User: A histidine in a loop, beside a largely hydrophobic helical patch, marks this site on probable ubiquitin carboxyl-terminal hydrolase FAF-X. The binder is a nanobody, numbered sequentially along its chain.

Target: MVFNPCNKFHTFNSNQQSISVPVNSNIADDEIFARPIDYYKNQRGWLVDLINLFGSMGGFQILLERFQNKSTLTIPVIFALIRPFGQVHEYLTLPTILKYFMPILEIVPEILENLTDEELKKEAKNESKNDAISVIIKSCKLLAARVPHQEDTVKQLEIFRLKIILR

Starting nanobody: QVQLVETGGGSVQAGDSLTLSCAASERLSSFVYMGWYRQVPGKEREPVAALYLVSGRTNYADSVEGRFTISRDNAKNTMYLRMSSLKPEDTAVYYCAAIGEDSPDDDPYYWGQGTQVTVSS

Predicted starting complex, target first:
């Protein structure tokens, strides 16, 4: 069952007058989502519209290139790139996750484990559940749970999440 | 459309080694995932080994870690499962699976027909 009623949509500003971005590579709407985009527009709200626009502009290929370059992945960058896709993880197709998100899912636990205490204080000092590290962990867990044989990644992220909470 | 054919199954003794092959009808570069699963009659298919083709990384079930190795030969469009130190508990029908970039949205897996592995004590 890929299509569940979604009560979890968070409001995105669908009126973002987007920056015009040259598109070097595109993927079709049906490659991104498990159902035709029109189905989601009628039932899931405008967040899906924003993600579809992102895909039509070649955004997923840009994400993949960024995720494959480990040296450019700081916590703020990972947060900005991964958060929207945790919010729509149920609607992404498995090939899309495996193609575009597998590199980041494989390295995020390593990046988190290598953070210094100072970096942790900087990025996880927010008392709410919405600090950058907490959101990265949640988003990556949700995406990784969709992928076959990624139980260890989900487990590692949950252990790290508990470690942060108990600090 | 995509065809996967497993070969290499058979009957062996505990402690023996066996290598399974999964020949694909397309280049392996057209896939984003390949994996091995096994099934004992009356139970669900369980994951054995995974090959994430974009990153090249692999993963294994705890029960086979250190004994089984997944590999590939791109020139032959073939994935392998080398099984060492086989145990009677490894007796099952082994299936290869793949997910392509253009796999169907609601059922993204392509499956082989399976090959029997039987390990006698």
């Amino acid at each position: 069952m890929v299509f569940n009623p979604c009560n979890k949509f968070h409001t995105f500003n669908s009126n973002q007058q987007s920056i015009s971005v040259p598109v070097n590579s595109n993927i079709a709407d049906d490659e991104i989502f498990a159902r035709p985009i029109d189905y989601y527009k009628n039932q899931r709200g405008w967040l899906v519209d924003l993600i579809n626009l992102f895909g039509s502009m070649g955004g997923f290929q840009i994400l993949l290139e960024r995720f494959q370059n480990k040296s450019t992945l700081t916590i703020p960058v990972i947060f900005a790139l991964i958060r929207p896709f945790g919010q729509v993880h149920e609607y992404l197709t498995l090939p899309t996750i495996l193609k575009y998100f597998m590199p980041i899912l494989e390295i995020v636990p390593e990046i988190l484990e290598n953070l210094t205490d100072e970096e942790l204080k900087k990025e996880a000092k927010n008392e709410s559940k919405n600090d950058a590290i907490s959101v990265i962990i949640k988003s990556c867990k949700l995406l990784a749970a969709r992928v076959p044989h990624q139980e260890d990644t989900v487990k590692q992220l949950e252990i790290f999440r508990l470690k942060i909470i108990l600090r | 459309q995509v065809q996967l054919v497993e070969t290499g199954g058979g009957s062996v003794q505990a402690g023996d080694s066996l290598t399974l092959s999964c020949a694909a009808s397309e280049r392996l570069s057209s896939f984003v995932y390949m994996g091995w699963y096994r099934q004992v009659p009356g139970k669900e298919r369980e994951p054995v080994a995974a090959l994430y083709l974009v990153s090249g990384r692999t993963n294994y079930a705890d029960s086979v870690e250190g004994r089984f190795t997944i590999s590939r030969d791109n020139a032959k469009n073939t994935m392998y499962l080398r099984m060492s130190s086989l145990k009677p508990e490894d007796t099952a029908v082994y299936y290869c699976a793949a997910i392509g970039e253009d796999s169907p949205d609601d059922d993204p897996y392509y499956w082989g027909q399976g090959t029997q592995v039987t390990v006698s004590s």

What is Y52E likely to do to binding?

Model: Likely diminish it greatly. Every structure and binding effect here is computed, not measured. The binder's Tyr52, in CDR2, lies against target Leu98, Met102, Val147 and Gln150, and hydrogen-bonds to Gln150 and the backbone of Pro148 and that histidine, His149. With glutamate, no reliable complex emerges, perhaps because a charge suits this greasy surface poorly.

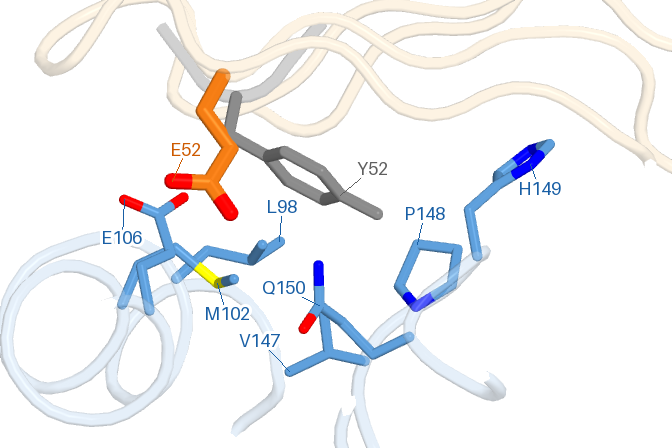
Y52E on the earlier pose near Leu98, Met102 and His149, with the old side chain gray, the new one orange and target residues blue. These views use one predicted model apiece and draw its polar contacts as dashes; the description keeps to bonds found in a majority of the models.

User: Suppose V54D is introduced. What happens to binding?

Model: Predicted binding drops steeply. The binder's Val54, also in CDR2, rests against target Lys99. Aspartate might seem a natural partner for lysine, but the variant finds no dependable placement. The contact may rely on lysine's hydrocarbon stem.

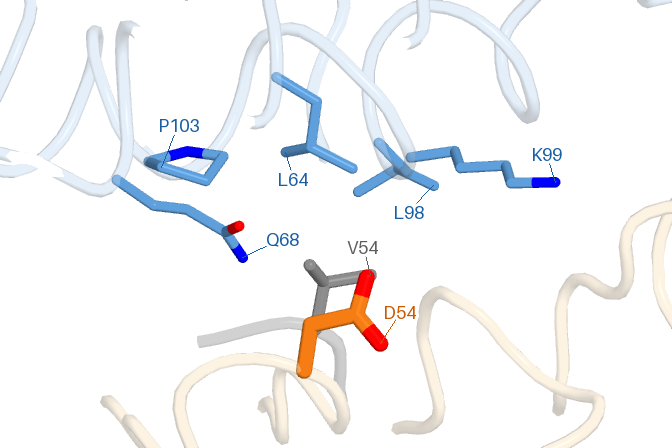
V54D on the earlier pose, near Leu98 and Lys99.

User: Would P108K tighten or loosen the grip?

Model: Loosen it, in the prediction. Pro108 in the binder's CDR3 meets target Leu94, whereas lysine finds no lasting partner. The nanobody shifts: its Asp102 reaches target Thr93 and its Asn59 leans on His149, but its Tyr33 loses His149. Proline's compact, nonpolar ring probably suits the leucine better.

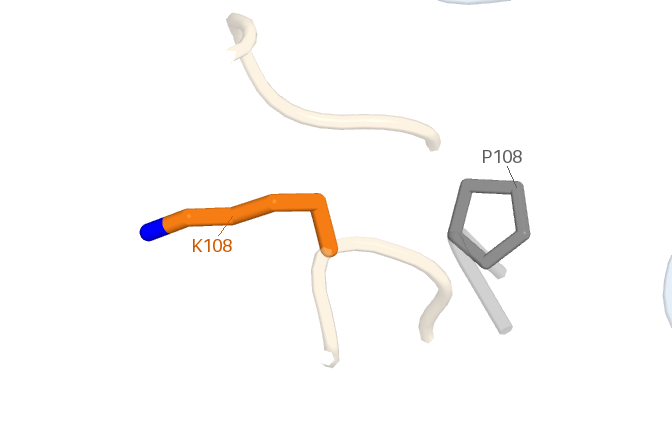
P108K, with the old binder laid onto the new pose.

User: Is the E101G variant a stronger or weaker binder than the best design so far?

Model: A much weaker one, computationally. Glu101 in CDR3 lies along target Lys99 and forms a salt bridge with it. Glycine only grazes target Pro95, the pose moves, and the binder's Tyr33 loses His149. The missing charge pair is a likely cause, though added loop flexibility could contribute.

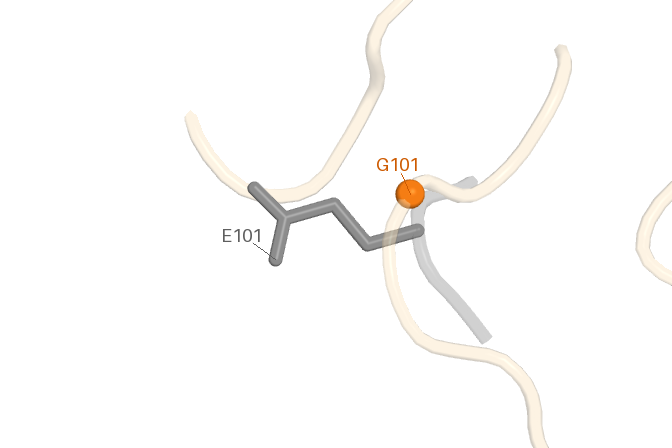
E101G, with the old binder laid onto the new pose.

User: Does Y52R compromise recognition of the target?

Model: Yes, predicted recognition suffers badly. Tyrosine's contacts around target Leu98 and Met102 give way to no trustworthy arrangement. Arginine is long and donates hydrogen bonds, but apparently cannot stand in for an uncharged ring.

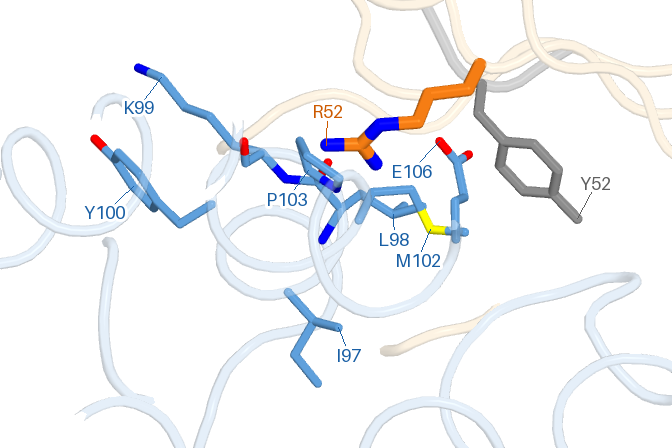
Y52R on the earlier pose, near Leu98, Met102 and Glu106.

User: What is Y52V likely to do?

Model: Likely diminish binding greatly, with no credible pose. Valine is hydrophobic but probably too short to span target Leu98, Met102, Val147 and Gln150 as tyrosine does.

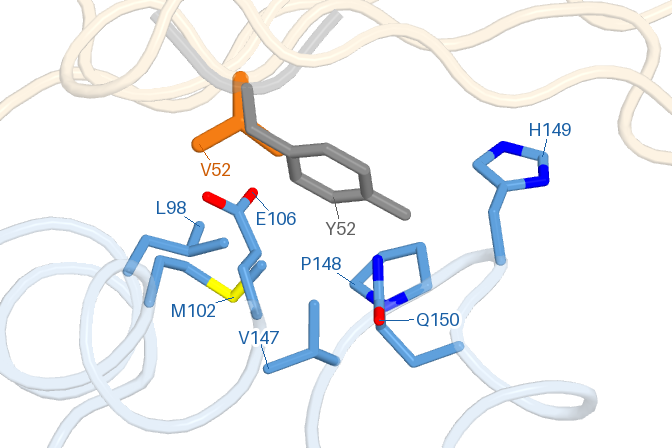
Y52V, with Leu98, Met102, Val147 and Gln150.

User: And if I99M is introduced?

Model: Predicted binding falls sharply. The binder's Ile99, in CDR3, nestles against target Leu94, Pro95 and Leu98, while the methionine variant cannot be placed with confidence. Both residues are nonpolar, so isoleucine's stiffer, branched shape may be what counts.

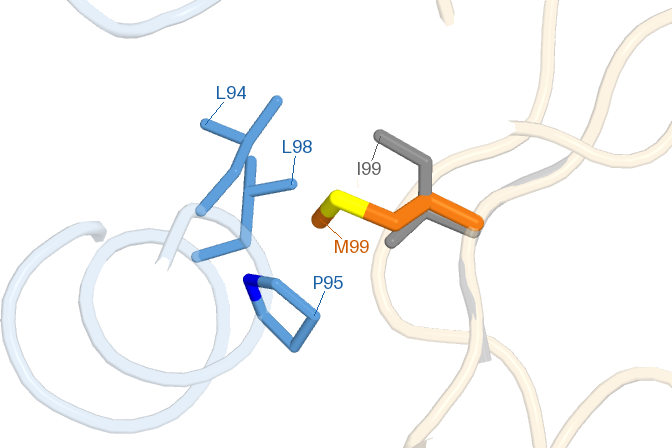
I99M on the earlier pose, beside Leu94, Pro95 and Leu98.

User: Would S55T tighten or loosen the grip?

Model: Tighten it, as modelled, making this the best design so far. Ser55 in CDR2 hydrogen-bonds to target Glu106. Threonine keeps that bond and adds close contact with Met102, Pro103 and Glu106, plausibly through its extra methyl group. The binder's Tyr33 loses His149 here too, so that contact seems dispensable.

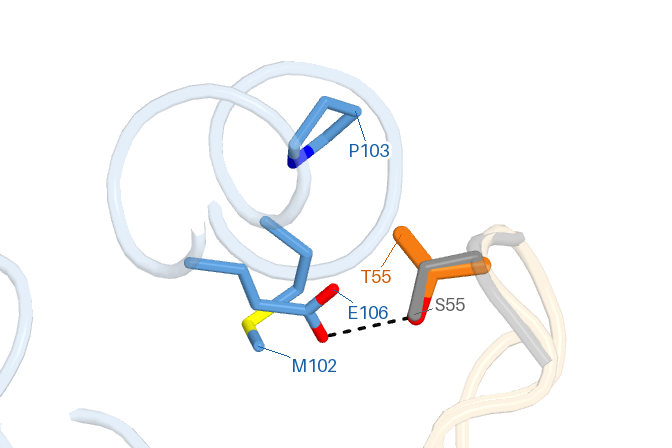
S55T, with Met102, Pro103 and Glu106.

User: With S55T carried forward, is the V54E variant stronger or weaker?

Model: Far weaker, by prediction. Valine's contact with target Lys99 is replaced by no convincing complex. Both acids fare badly despite their different reach, suggesting that this spot disfavors negative charge.

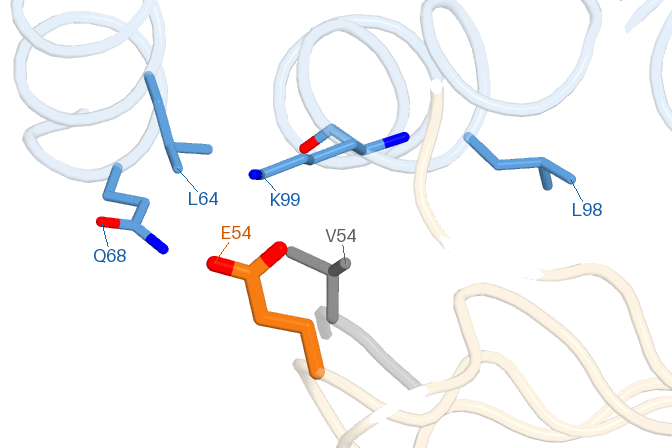
V54E on the earlier pose, near Leu98 and Lys99.

User: Does N59Q compromise recognition?

Model: No, predicted recognition is essentially unaffected. Asn59 in CDR2 hydrogen-bonds to the backbone of target His149, while the longer glutamine simply rests against that residue. The trade appears even, and asparagine stays.

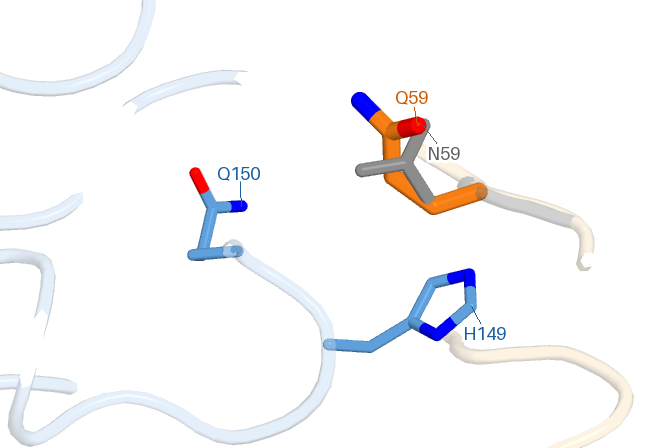
N59Q near His149 and Gln150, with the old binder laid onto the new pose.

User: What is Y52V likely to do now that the binder has Thr55?

Model: Likely diminish binding, though less drastically than in the earlier trial. A pose does form, but of tyrosine's partners, valine keeps only target Met102. The binder's Val32 and Val54 pick up target Pro95 and Leu64 respectively, while its Asn59 loses the His149 hydrogen bond and its Ile99 loses Pro95. Again, valine looks too small.

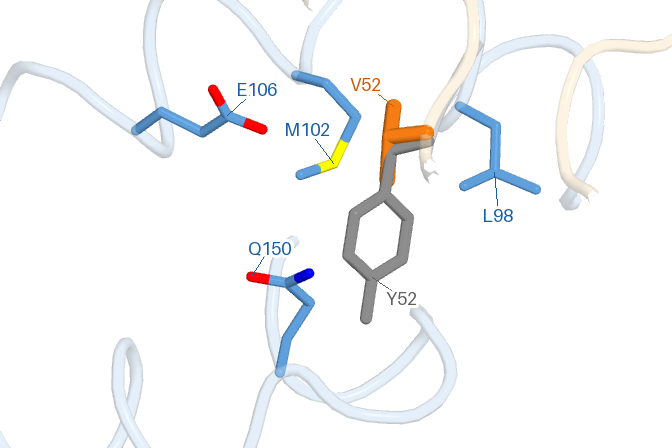
Y52V near Leu98, Met102 and Gln150, with the old binder laid onto the new pose.

User: Suppose Y52F is introduced. What happens?

Model: Predicted binding stays about level, so tyrosine remains. Phenylalanine gives up the hydrogen bonds to target Pro148, His149 and Gln150, yet still covers Leu98, Met102, Val147 and Gln150. Alongside the other substitutions here, this suggests that the aromatic ring matters much more than its hydroxyl.

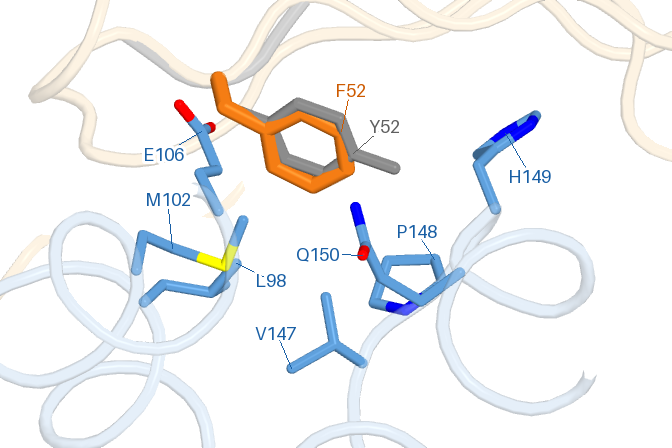
Y52F, with Leu98, Met102, Val147 and Gln150.

User: Would Y33D tighten or loosen the grip?

Model: Loosen it greatly, the prediction indicates. Even without His149, Tyr33 in the binder's CDR1 sits against target Leu98 and Pro148. Aspartate yields no reliable pose, probably because a small, charged group cannot cover those nonpolar residues.

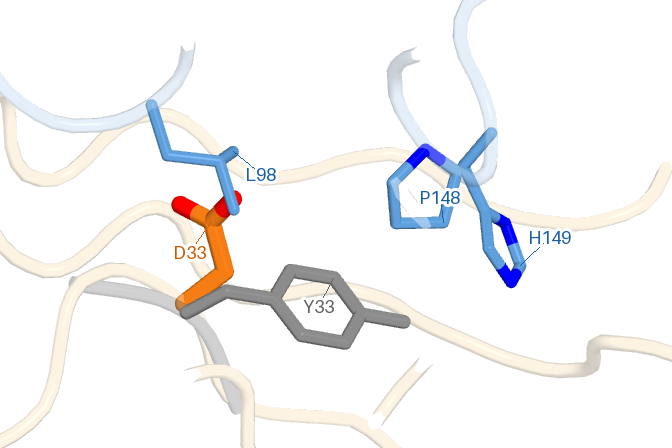
Y33D on the earlier pose, near Leu98, Pro148 and His149.

User: Is the R57S variant stronger or weaker than the best design so far?

Model: Stronger, as computed, and it takes the lead. Arg57 in CDR2 lies against target Glu106 and, in the Thr55 design, forms a salt bridge with it. Serine makes a hydrogen bond there instead. The contacts alone don't explain the gain, though holding a long, flexible arginine in place may be costly.

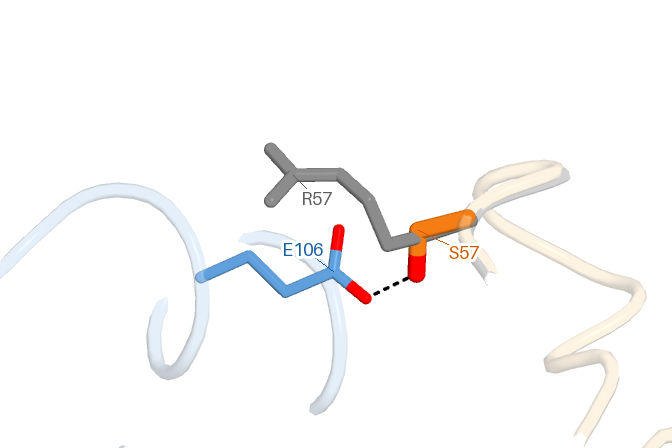
R57S, with Glu106.

User: With S55T and R57S in place, does D106P compromise recognition?

Model: No, predicted recognition improves, and the substitution is kept. The binder's Asp106, in CDR3, has no stable target contact, and proline just brushes target Arg35. The binder's Tyr109 also regains a contact with target Leu94 that the starting design had. Proline may help indirectly, by stiffening the loop.

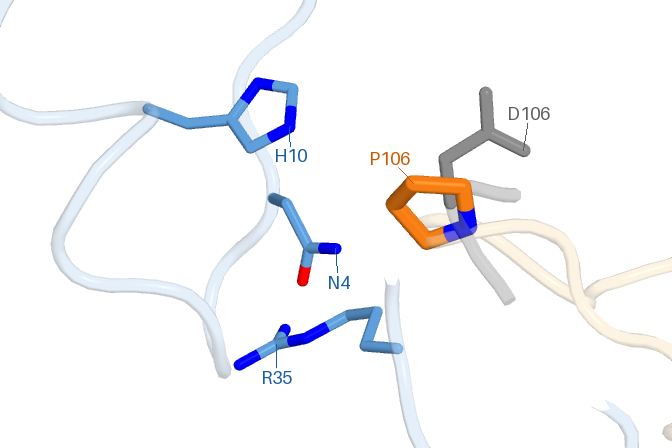
D106P near Asn4, His10 and Arg35, with the old binder laid onto the new pose.

User: Which design comes out best overall?

Model: The one combining S55T, R57S and D106P. It is predicted to bind far better than the start, with a confidently modelled interface.

Final nanobody: QVQLVETGGGSVQAGDSLTLSCAASERLSSFVYMGWYRQVPGKEREPVAALYLVTGSTNYADSVEGRFTISRDNAKNTMYLRMSSLKPEDTAVYYCAAIGEDSPDPDPYYWGQGTQVTVSS

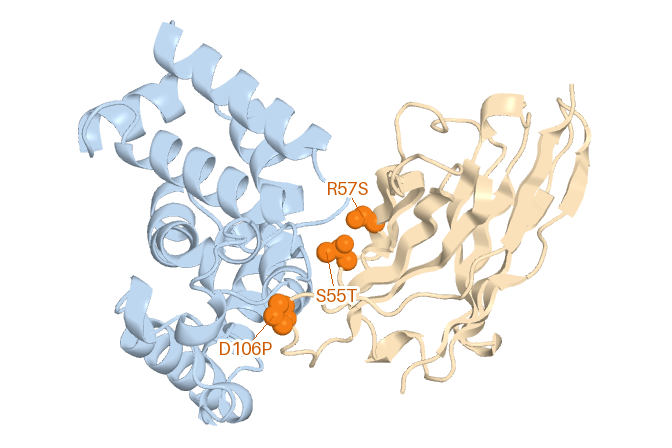
The whole final complex, with the target pale blue, the binder pale orange and the side chains from S55T, R57S and D106P as orange spheres.

User: What does this target want from a binder?

Model: The predictions favor a well-fitted nonpolar center. That means an aromatic ring, tyrosine or phenylalanine, at binder position 52 over target Leu98, Met102 and Val147, with Tyr33 against Leu98 and Pro148. In CDR3, they favor branched Ile99 and compact Pro108 against target Leu94 and Pro95, and proline at binder position 106.

Around that center, target Lys99 is best met by the binder's Val54 and negatively charged Glu101. Target Glu106 suits small hydroxyl side chains, Thr55 and Ser57, while either asparagine or glutamine serves at binder position 59 beside target His149.

The predictions argue against charged or small residues at binder position 52, acids at 33 or 54, methionine at 99, glycine at 101 and lysine at 108. An opposite charge nearby on the target is not reason enough to choose a charged side chain.